The target was a KGK family protein from Anabaena, and the binder was a nanobody. Residues are numbered sequentially along each chain shown.

Target sequence: MNNKYIPLNCGDDILSLGKDIFKISRFKELVIREIRENLMLQTCNSEQQSQGSIIQLFKTVQVGEEVIDISNIQFQFFKDCQLLIRGNKNWQTGKLKVQISISPLGKQADEVYIEFYSDELDEPLTLENLPQISKNMTYSKSYY

Starting nanobody sequence: EVQLVESGGGLVQAGGSLRLSCVASGINANLDSMAWYRQPPGNERDWVATIILSITEYADSVKGRFTVSRDNAKNTLYLQMNSLEPEDTATYYCWDMRNNIWGQGTLVTVSS

Folding the sequences together gives this model.
Amino acid sequence: MNNKYIPLNCGDDILSLGKDIFKISRFKELVIREIRENLMLQTCNSEQQSQGSIIQLFKTVQVGEEVIDISNIQFQFFKDCQLLIRGNKNWQTGKLKVQISISPLGKQADEVYIEFYSDELDEPLTLENLPQISKNMTYSKSYY
Amino acid sequence: EVQLVESGGGLVQAGGSLRLSCVASGINANLDSMAWYRQPPGNERDWVATIILSITEYADSVKGRFTVSRDNAKNTLYLQMNSLEPEDTATYYCWDMRNNIWGQGTLVTVSS
């Protein structure tokens, strides 16, 4: 069985997602920040009264009378992308697999692992043969 | 850009107390999601305490002796350390988990 996913360990590789361009290192930072911002959100009852933060829901799990600490929370997503590996001149089309491990209370460092799965397209990507990003259509932001 | 500066370390006798401070500065600095770590000489950093919004948690080795708190008006995180033991000797760091920023550390030495 061949695994087409390739780990992305170089933070200087360039990722294109829709209209946005990121260095891999910056993409990892933004993903963690977004998740931690969401964990800080407050929950409310039907009367708009705060019941605590979402992170409190992931602090422990109760099974019967046992209260068990949650050591980490893992998130995973896939997304179509284009990748330019540092030192290469050509973009590759494929899919990202992103796996994130969050320590809710910060007892361990957070981790982000990224793998890239090529679509097996051998044609070199250049400005002239990229999937057309017309002159009417530009990347809206670069995150470096 | 957030910067963290710890202070308040020093030499103290066993059984004594110290209060460490961590001052956060810069645009978007806040103290909502913070932790204290310590690195004993020749060892790895160990988790000490966490304060996230209203949640506080402590490592078993310091529970009941250390108290984490913050003053949002001064953008300052505190670690009150009581009943200090020689095993508490370490460089203490504050960590902004959301921004992934660490301070430079402040040395605490507890003599017997």

The structures were modelled, and every outcome below is a prediction computed from a modelled interface, not a measurement of binding.

The first mutant carried tryptophan in place of Ser33, in the first binding loop (CDR1) of the nanobody. Where this replacement was made in the starting design, the binder's predicted affinity slipped, and by a large margin. Ser33 had packed against the target's Met40. The model gave no trustworthy placement for Trp33, so its contacts are unknown. Tryptophan is far larger than serine, and the likeliest reason is that the space beside Met40 could not take it. The starting design remained the best design so far.

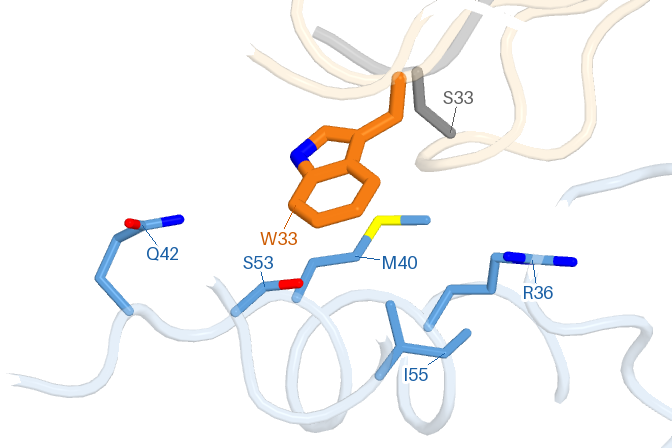
Close-up of tryptophan in place of Ser33, with the old side chain in gray, the new one in orange and the target's Arg36, Met40, Gln42, Ser53 and Ile55 in blue. In every panel, a dashed line is a polar contact in that particular model; a bond that most other predictions lack is treated as absent in the text.

The next mutant had proline in place of Asn100, in the third binding loop (CDR3). Once this replacement was made, the binder was predicted to grip the target more tightly than the starting design did. Asn100 had made no steady contact with the target, whereas Pro100 packed on the target's Glu29 and Ile32. Proline is less polar than asparagine, which probably suits a surface that includes an isoleucine. Other contacts shifted too: the binder's Glu1 formed a salt bridge with the target's Arg33, the backbone of the binder's Asn99 hydrogen-bonded to that same arginine, and the binder's Arg98 packed on Met40 but no longer on Glu37. This mutant became the best design so far, and Pro100 was carried forward.

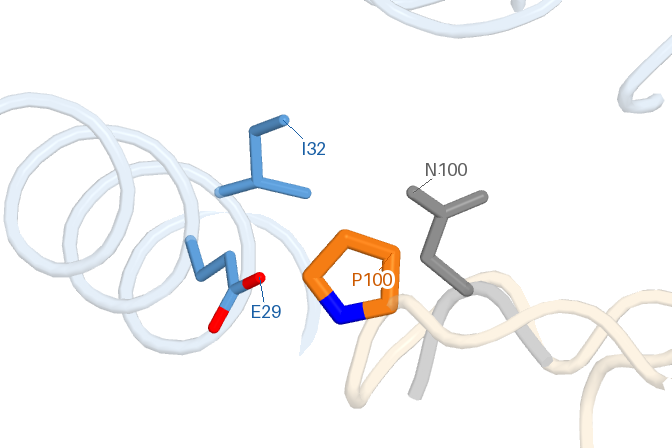
Close-up of proline in place of Asn100, with the target's Glu29 and Ile32.

Valine in place of Arg98, also in CDR3, was then tried on the design with Pro100. As a result of this replacement, predicted affinity toward the target was neither gained nor lost. Arg98 had packed on the target's Met40. Val98 made only faint contact with Arg33, Arg36, Glu37 and Met40, and two contacts elsewhere disappeared: the salt bridge from the binder's Glu1 to Arg33, and the packing of the binder's Trp95 on Gln108. The contacts do not explain why such losses left the prediction level. The design with Pro100 and Arg98 stayed the best so far.

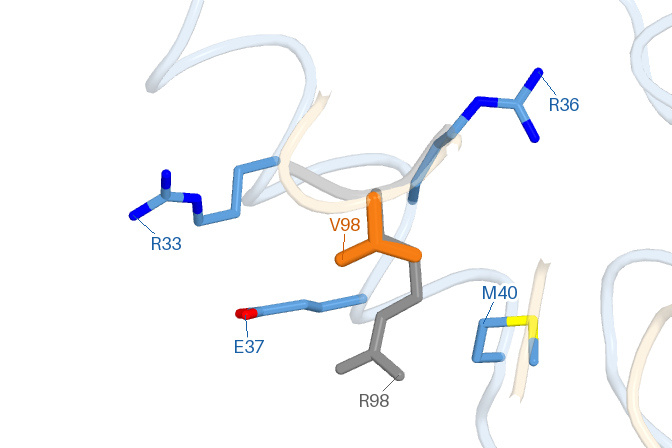
Close-up of valine in place of Arg98, with the target's Arg33, Arg36, Glu37 and Met40.

Serine in place of Asn99, the neighboring CDR3 residue, on the target: probable improvement. Asn99 had reached the target's Arg33 with hydrogen bonds from both its backbone and its side chain. Ser99 kept only the backbone one. The Glu1 salt bridge to Arg33 and the packing of Trp95 on Gln108 were also lost, so the contacts do not account for the gain. They do suggest that the side chain of Asn99 was not essential. Ser99 was carried forward together with Pro100, and in this new best design Arg98 both packed on the target's Glu37 and formed a salt bridge with it.

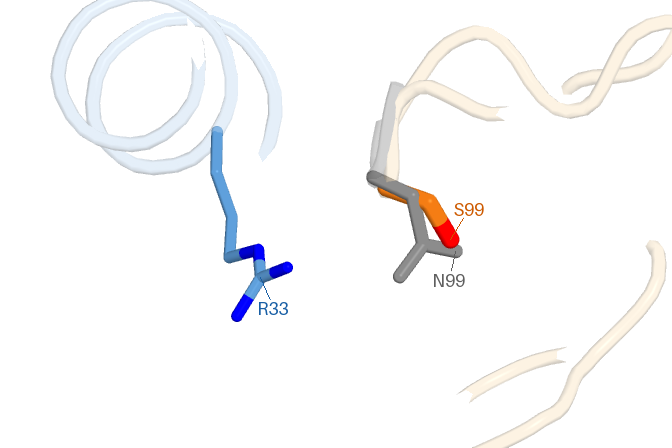
Close-up of serine in place of Asn99, with the target's Arg33.

Attention moved back to CDR1 with arginine in place of Asp32. Where this replacement was made, the binder's predicted affinity slipped, again by a large margin. Asp32 had only grazed the target's Met40, and Arg32 packed on it more fully, so the contact at this position grew while the prediction fell. One possible reason is charge: the swap removed an acid and added a base to a binder facing a target surface that already holds several arginines. The best design so far was unchanged, with Asp32 in place.

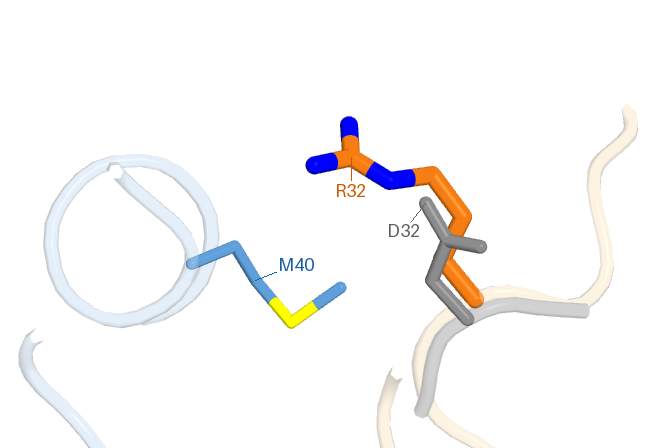
Close-up of arginine in place of Asp32, with the target's Met40.

Valine in place of Arg98 came up again, now on the design with both Ser99 and Pro100. Once this replacement was made, the binder was predicted to grip the target about as tightly as the best design so far did. Arg98 had packed on the target's Glu37 and paired with it in a salt bridge. Val98 kept the packing but, having no charge, could not keep the salt bridge. That the prediction held level suggests the salt bridge contributed little overall. Arg98 stayed in the best design.

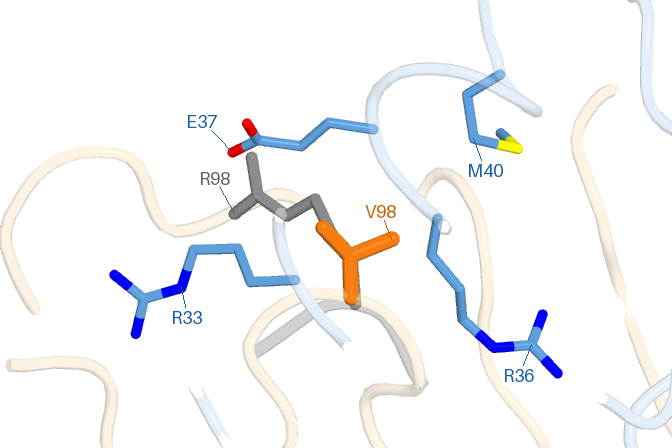
Close-up of valine in place of Arg98, with the target's Arg33, Arg36, Glu37 and Met40.

The following mutant had lysine in place of Pro100. As a result of this replacement, much of the predicted affinity toward the target was lost. Pro100 had packed on the target's Glu29 and Ile32, and no reliable placement was found for Lys100. Lysine might have been expected to attract Glu29, but it is also long, flexible and charged, and it probably made a poor substitute for proline's compact, nonpolar ring beside Ile32. Pro100 was kept.

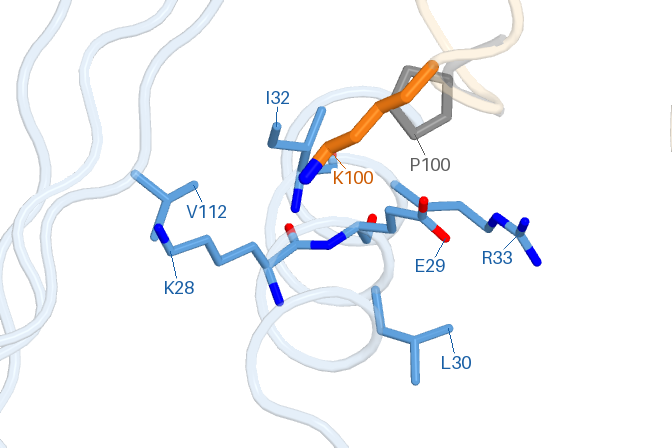
Close-up of lysine in place of Pro100, laid onto the earlier design's pose, with the target's Lys28, Glu29, Leu30, Ile32, Arg33 and Val112.

Valine in place of Ser33, asparagine in place of Trp95 and tyrosine in place of Pro100, made together, on the target: probable impairment, and a large one. Before the change, Ser33 had packed on the target's Met40, Trp95 on Gly106 and Ala109, and Pro100 on Glu29 and Ile32. None of the three new side chains could be placed with confidence. Asparagine lacks the broad aromatic surface of tryptophan, which may have mattered, but the three replacements came together and the blame cannot be divided among them. All three original residues stayed.

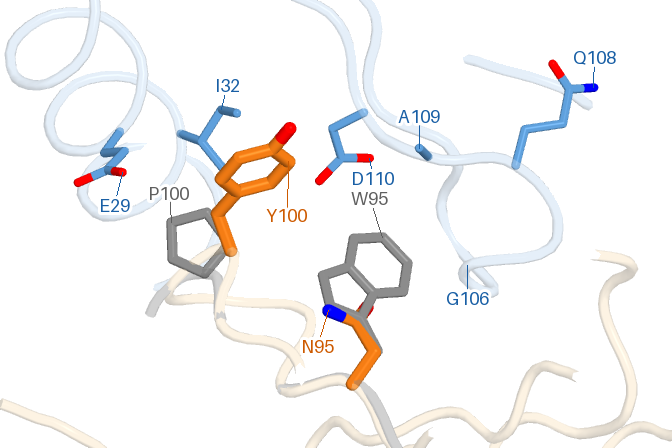
Close-up of tyrosine in place of Pro100 and asparagine in place of Trp95, laid onto the earlier design's pose, with the target's Glu29, Ile32, Gly106, Gln108, Ala109 and Asp110.

Position 33 was then tested alone, with alanine in place of Ser33. Where this replacement was made, the binder's predicted affinity was preserved. Ala33 packed on the target's Met40 just as Ser33 had, and the binder's Ile55 additionally packed on Lys59. Alanine is about as small as serine but lacks its hydroxyl group, so that group was probably not needed here. Ser33 remained in the best design.

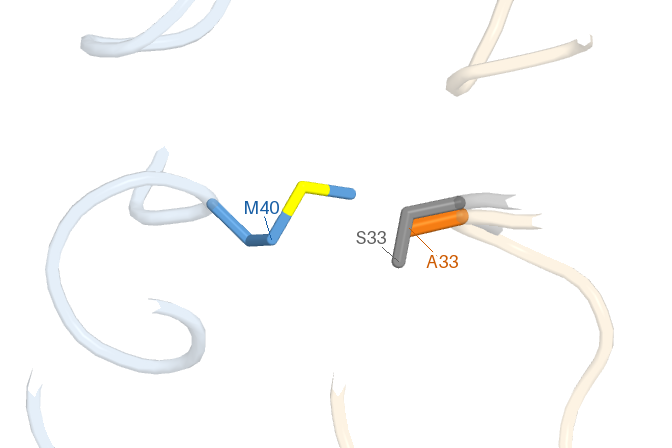
Close-up of alanine in place of Ser33, with the target's Met40.

Tryptophan in place of Ser33 was also repeated, this time on the design with Ser99 and Pro100. Once this replacement was made, the binder was predicted to grip the target far more loosely than the best design so far did. As before, the packing of Ser33 on Met40 gave way to a side chain that could not be placed reliably. Since alanine had been tolerated, the bulk of tryptophan is the more likely problem than the loss of serine itself. Ser33 was kept.

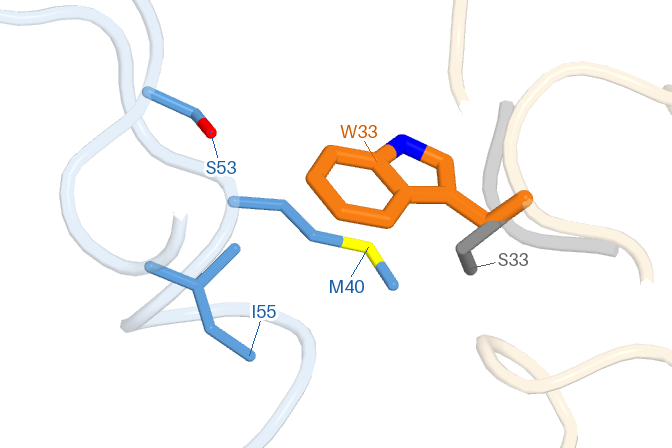
Close-up of tryptophan in place of Ser33, with the target's Met40, Ser53 and Ile55.

Next came proline in place of Asp32. As a result of this replacement, much of the predicted affinity toward the target was lost. Asp32 had touched Met40 only lightly, and Pro32 had no dependable placement. Proline is both uncharged and rigid, and either property could have disturbed CDR1. Asp32 stayed.

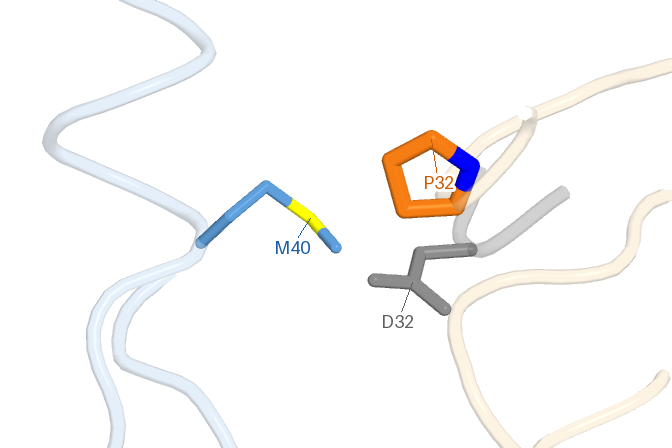
Close-up of proline in place of Asp32, with the target's Met40.

Glycine in place of Leu53, in the second binding loop (CDR2), on the target: probable wash. Leu53 had packed on the target's Met40, and Gly53, with no side chain to offer, made no steady contact. The leucine's packing therefore seems to have been worth little in the prediction. Leu53 nevertheless remained in the best design.

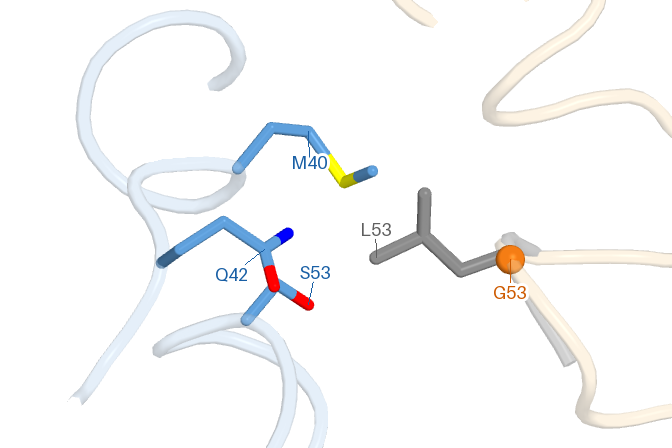
Close-up of glycine in place of Leu53, with the target's Met40, Gln42 and Ser53.

Glutamate in place of Asp32 followed. Where this replacement was made, the binder's predicted affinity was preserved. Glu32 brushed the target's Met40 as lightly as Asp32 had. The two residues share a negative charge and differ only slightly in length, which probably explains the level result. Asp32 was retained.

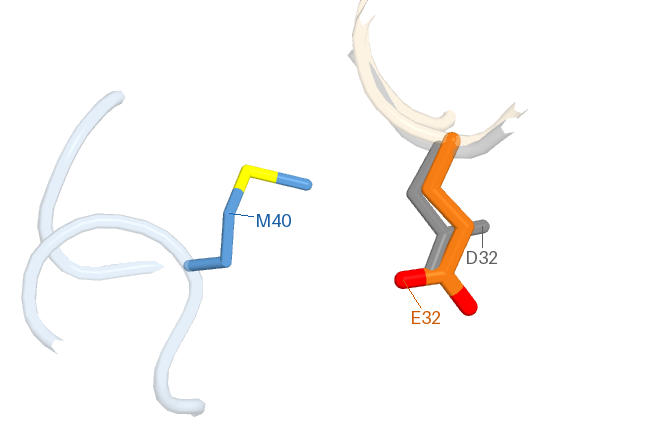
Close-up of glutamate in place of Asp32, with the target's Met40.

The next mutant carried tyrosine in place of Thr50, in CDR2. Once this replacement was made, the binder was predicted to grip the target far more loosely than the best design so far did. The side chain of Thr50 had hydrogen-bonded to the backbone of the target's Leu105 and packed on that residue. Tyr50 could not be placed with confidence. Tyrosine also carries a hydroxyl group, but its much larger ring probably did not fit where threonine had sat. Thr50 was kept.

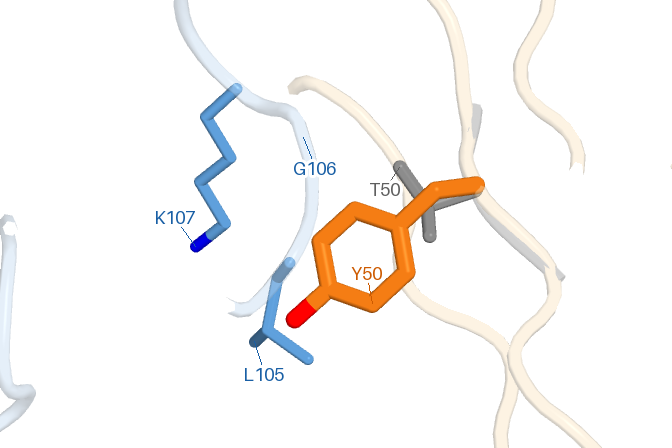
Close-up of tyrosine in place of Thr50, laid onto the earlier design's pose, with the target's Leu105, Gly106 and Lys107.

Another mutant combined arginine in place of Asp32, glutamate in place of Leu53 and valine in place of Arg98. As a result of these replacements, predicted affinity toward the target was gained. Arg32 packed on the target's Met40, where Asp32 had only grazed it. Glu53 kept Leu53's packing on Met40 and added hydrogen bonds to the target's Gln42, Ser53 and Gln56. Val98 packed on Arg36 and Glu37, without the salt bridge Arg98 had made to Glu37. Arginine at position 32 had been strongly unfavorable alone, and valine at 98 had been neutral, so the gain may depend on the new glutamate or on the combination. Glutamate at 53 was never tested by itself, and the credit cannot be assigned. All three replacements were carried forward.

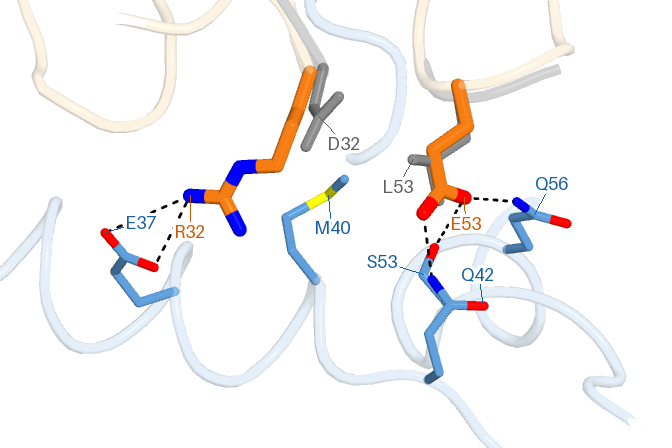
Close-up of glutamate in place of Leu53 and arginine in place of Asp32, with the target's Glu37, Met40, Gln42, Ser53 and Gln56.

This last mutant was the best design overall, with Arg32, Glu53, Val98, Ser99 and Pro100 replacing the starting residues. It was predicted to bind far better than the starting design, though confidence in its modelled interface was only moderate.

Final nanobody sequence: EVQLVESGGGLVQAGGSLRLSCVASGINANLRSMAWYRQPPGNERDWVATIIESITEYADSVKGRFTVSRDNAKNTLYLQMNSLEPEDTATYYCWDMVSPIWGQGTLVTVSS

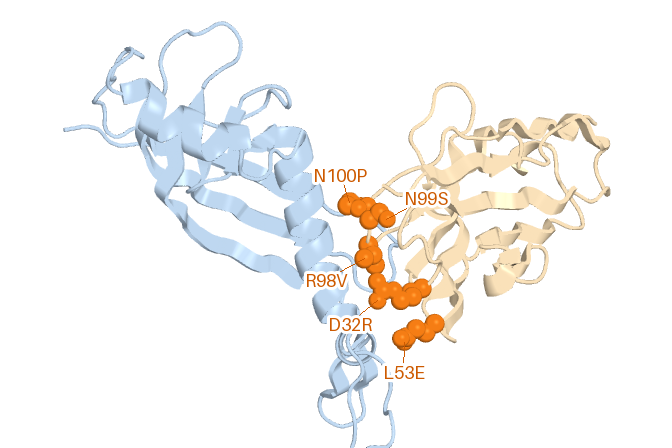
The whole final complex, with the target in pale blue, the binder in pale orange and the side chains that differ from the start as orange spheres.

Taken together, the predictions favor a binder that surrounds the target's Met40 with modest side chains and reaches the loop from Leu105 to Asp110. At position 33 they favor something small: serine and alanine were equivalent, while tryptophan was strongly unfavorable twice. At position 50 they favor threonine, which bonds to the backbone of Leu105, over bulky tyrosine. At position 100 they favor compact, nonpolar proline against Glu29 and Ile32, and they advise against lysine. Tyrosine there failed only in company, so it remains unsettled.

Position 32 depends on its surroundings. An acid was safe in the earlier design, proline was not, and arginine was acceptable only alongside Glu53 and Val98. At position 53 a side chain was dispensable, but a polar, acidic one that can reach Gln42, Ser53 and Gln56 looks promising. Position 98 tolerated the loss of its charge, and position 99 favored serine over asparagine for reasons the contacts leave open. Trp95, which packs on Gly106, Ala109 and Asp110 in the final design, is prudent to keep, although its replacement was tested only alongside others.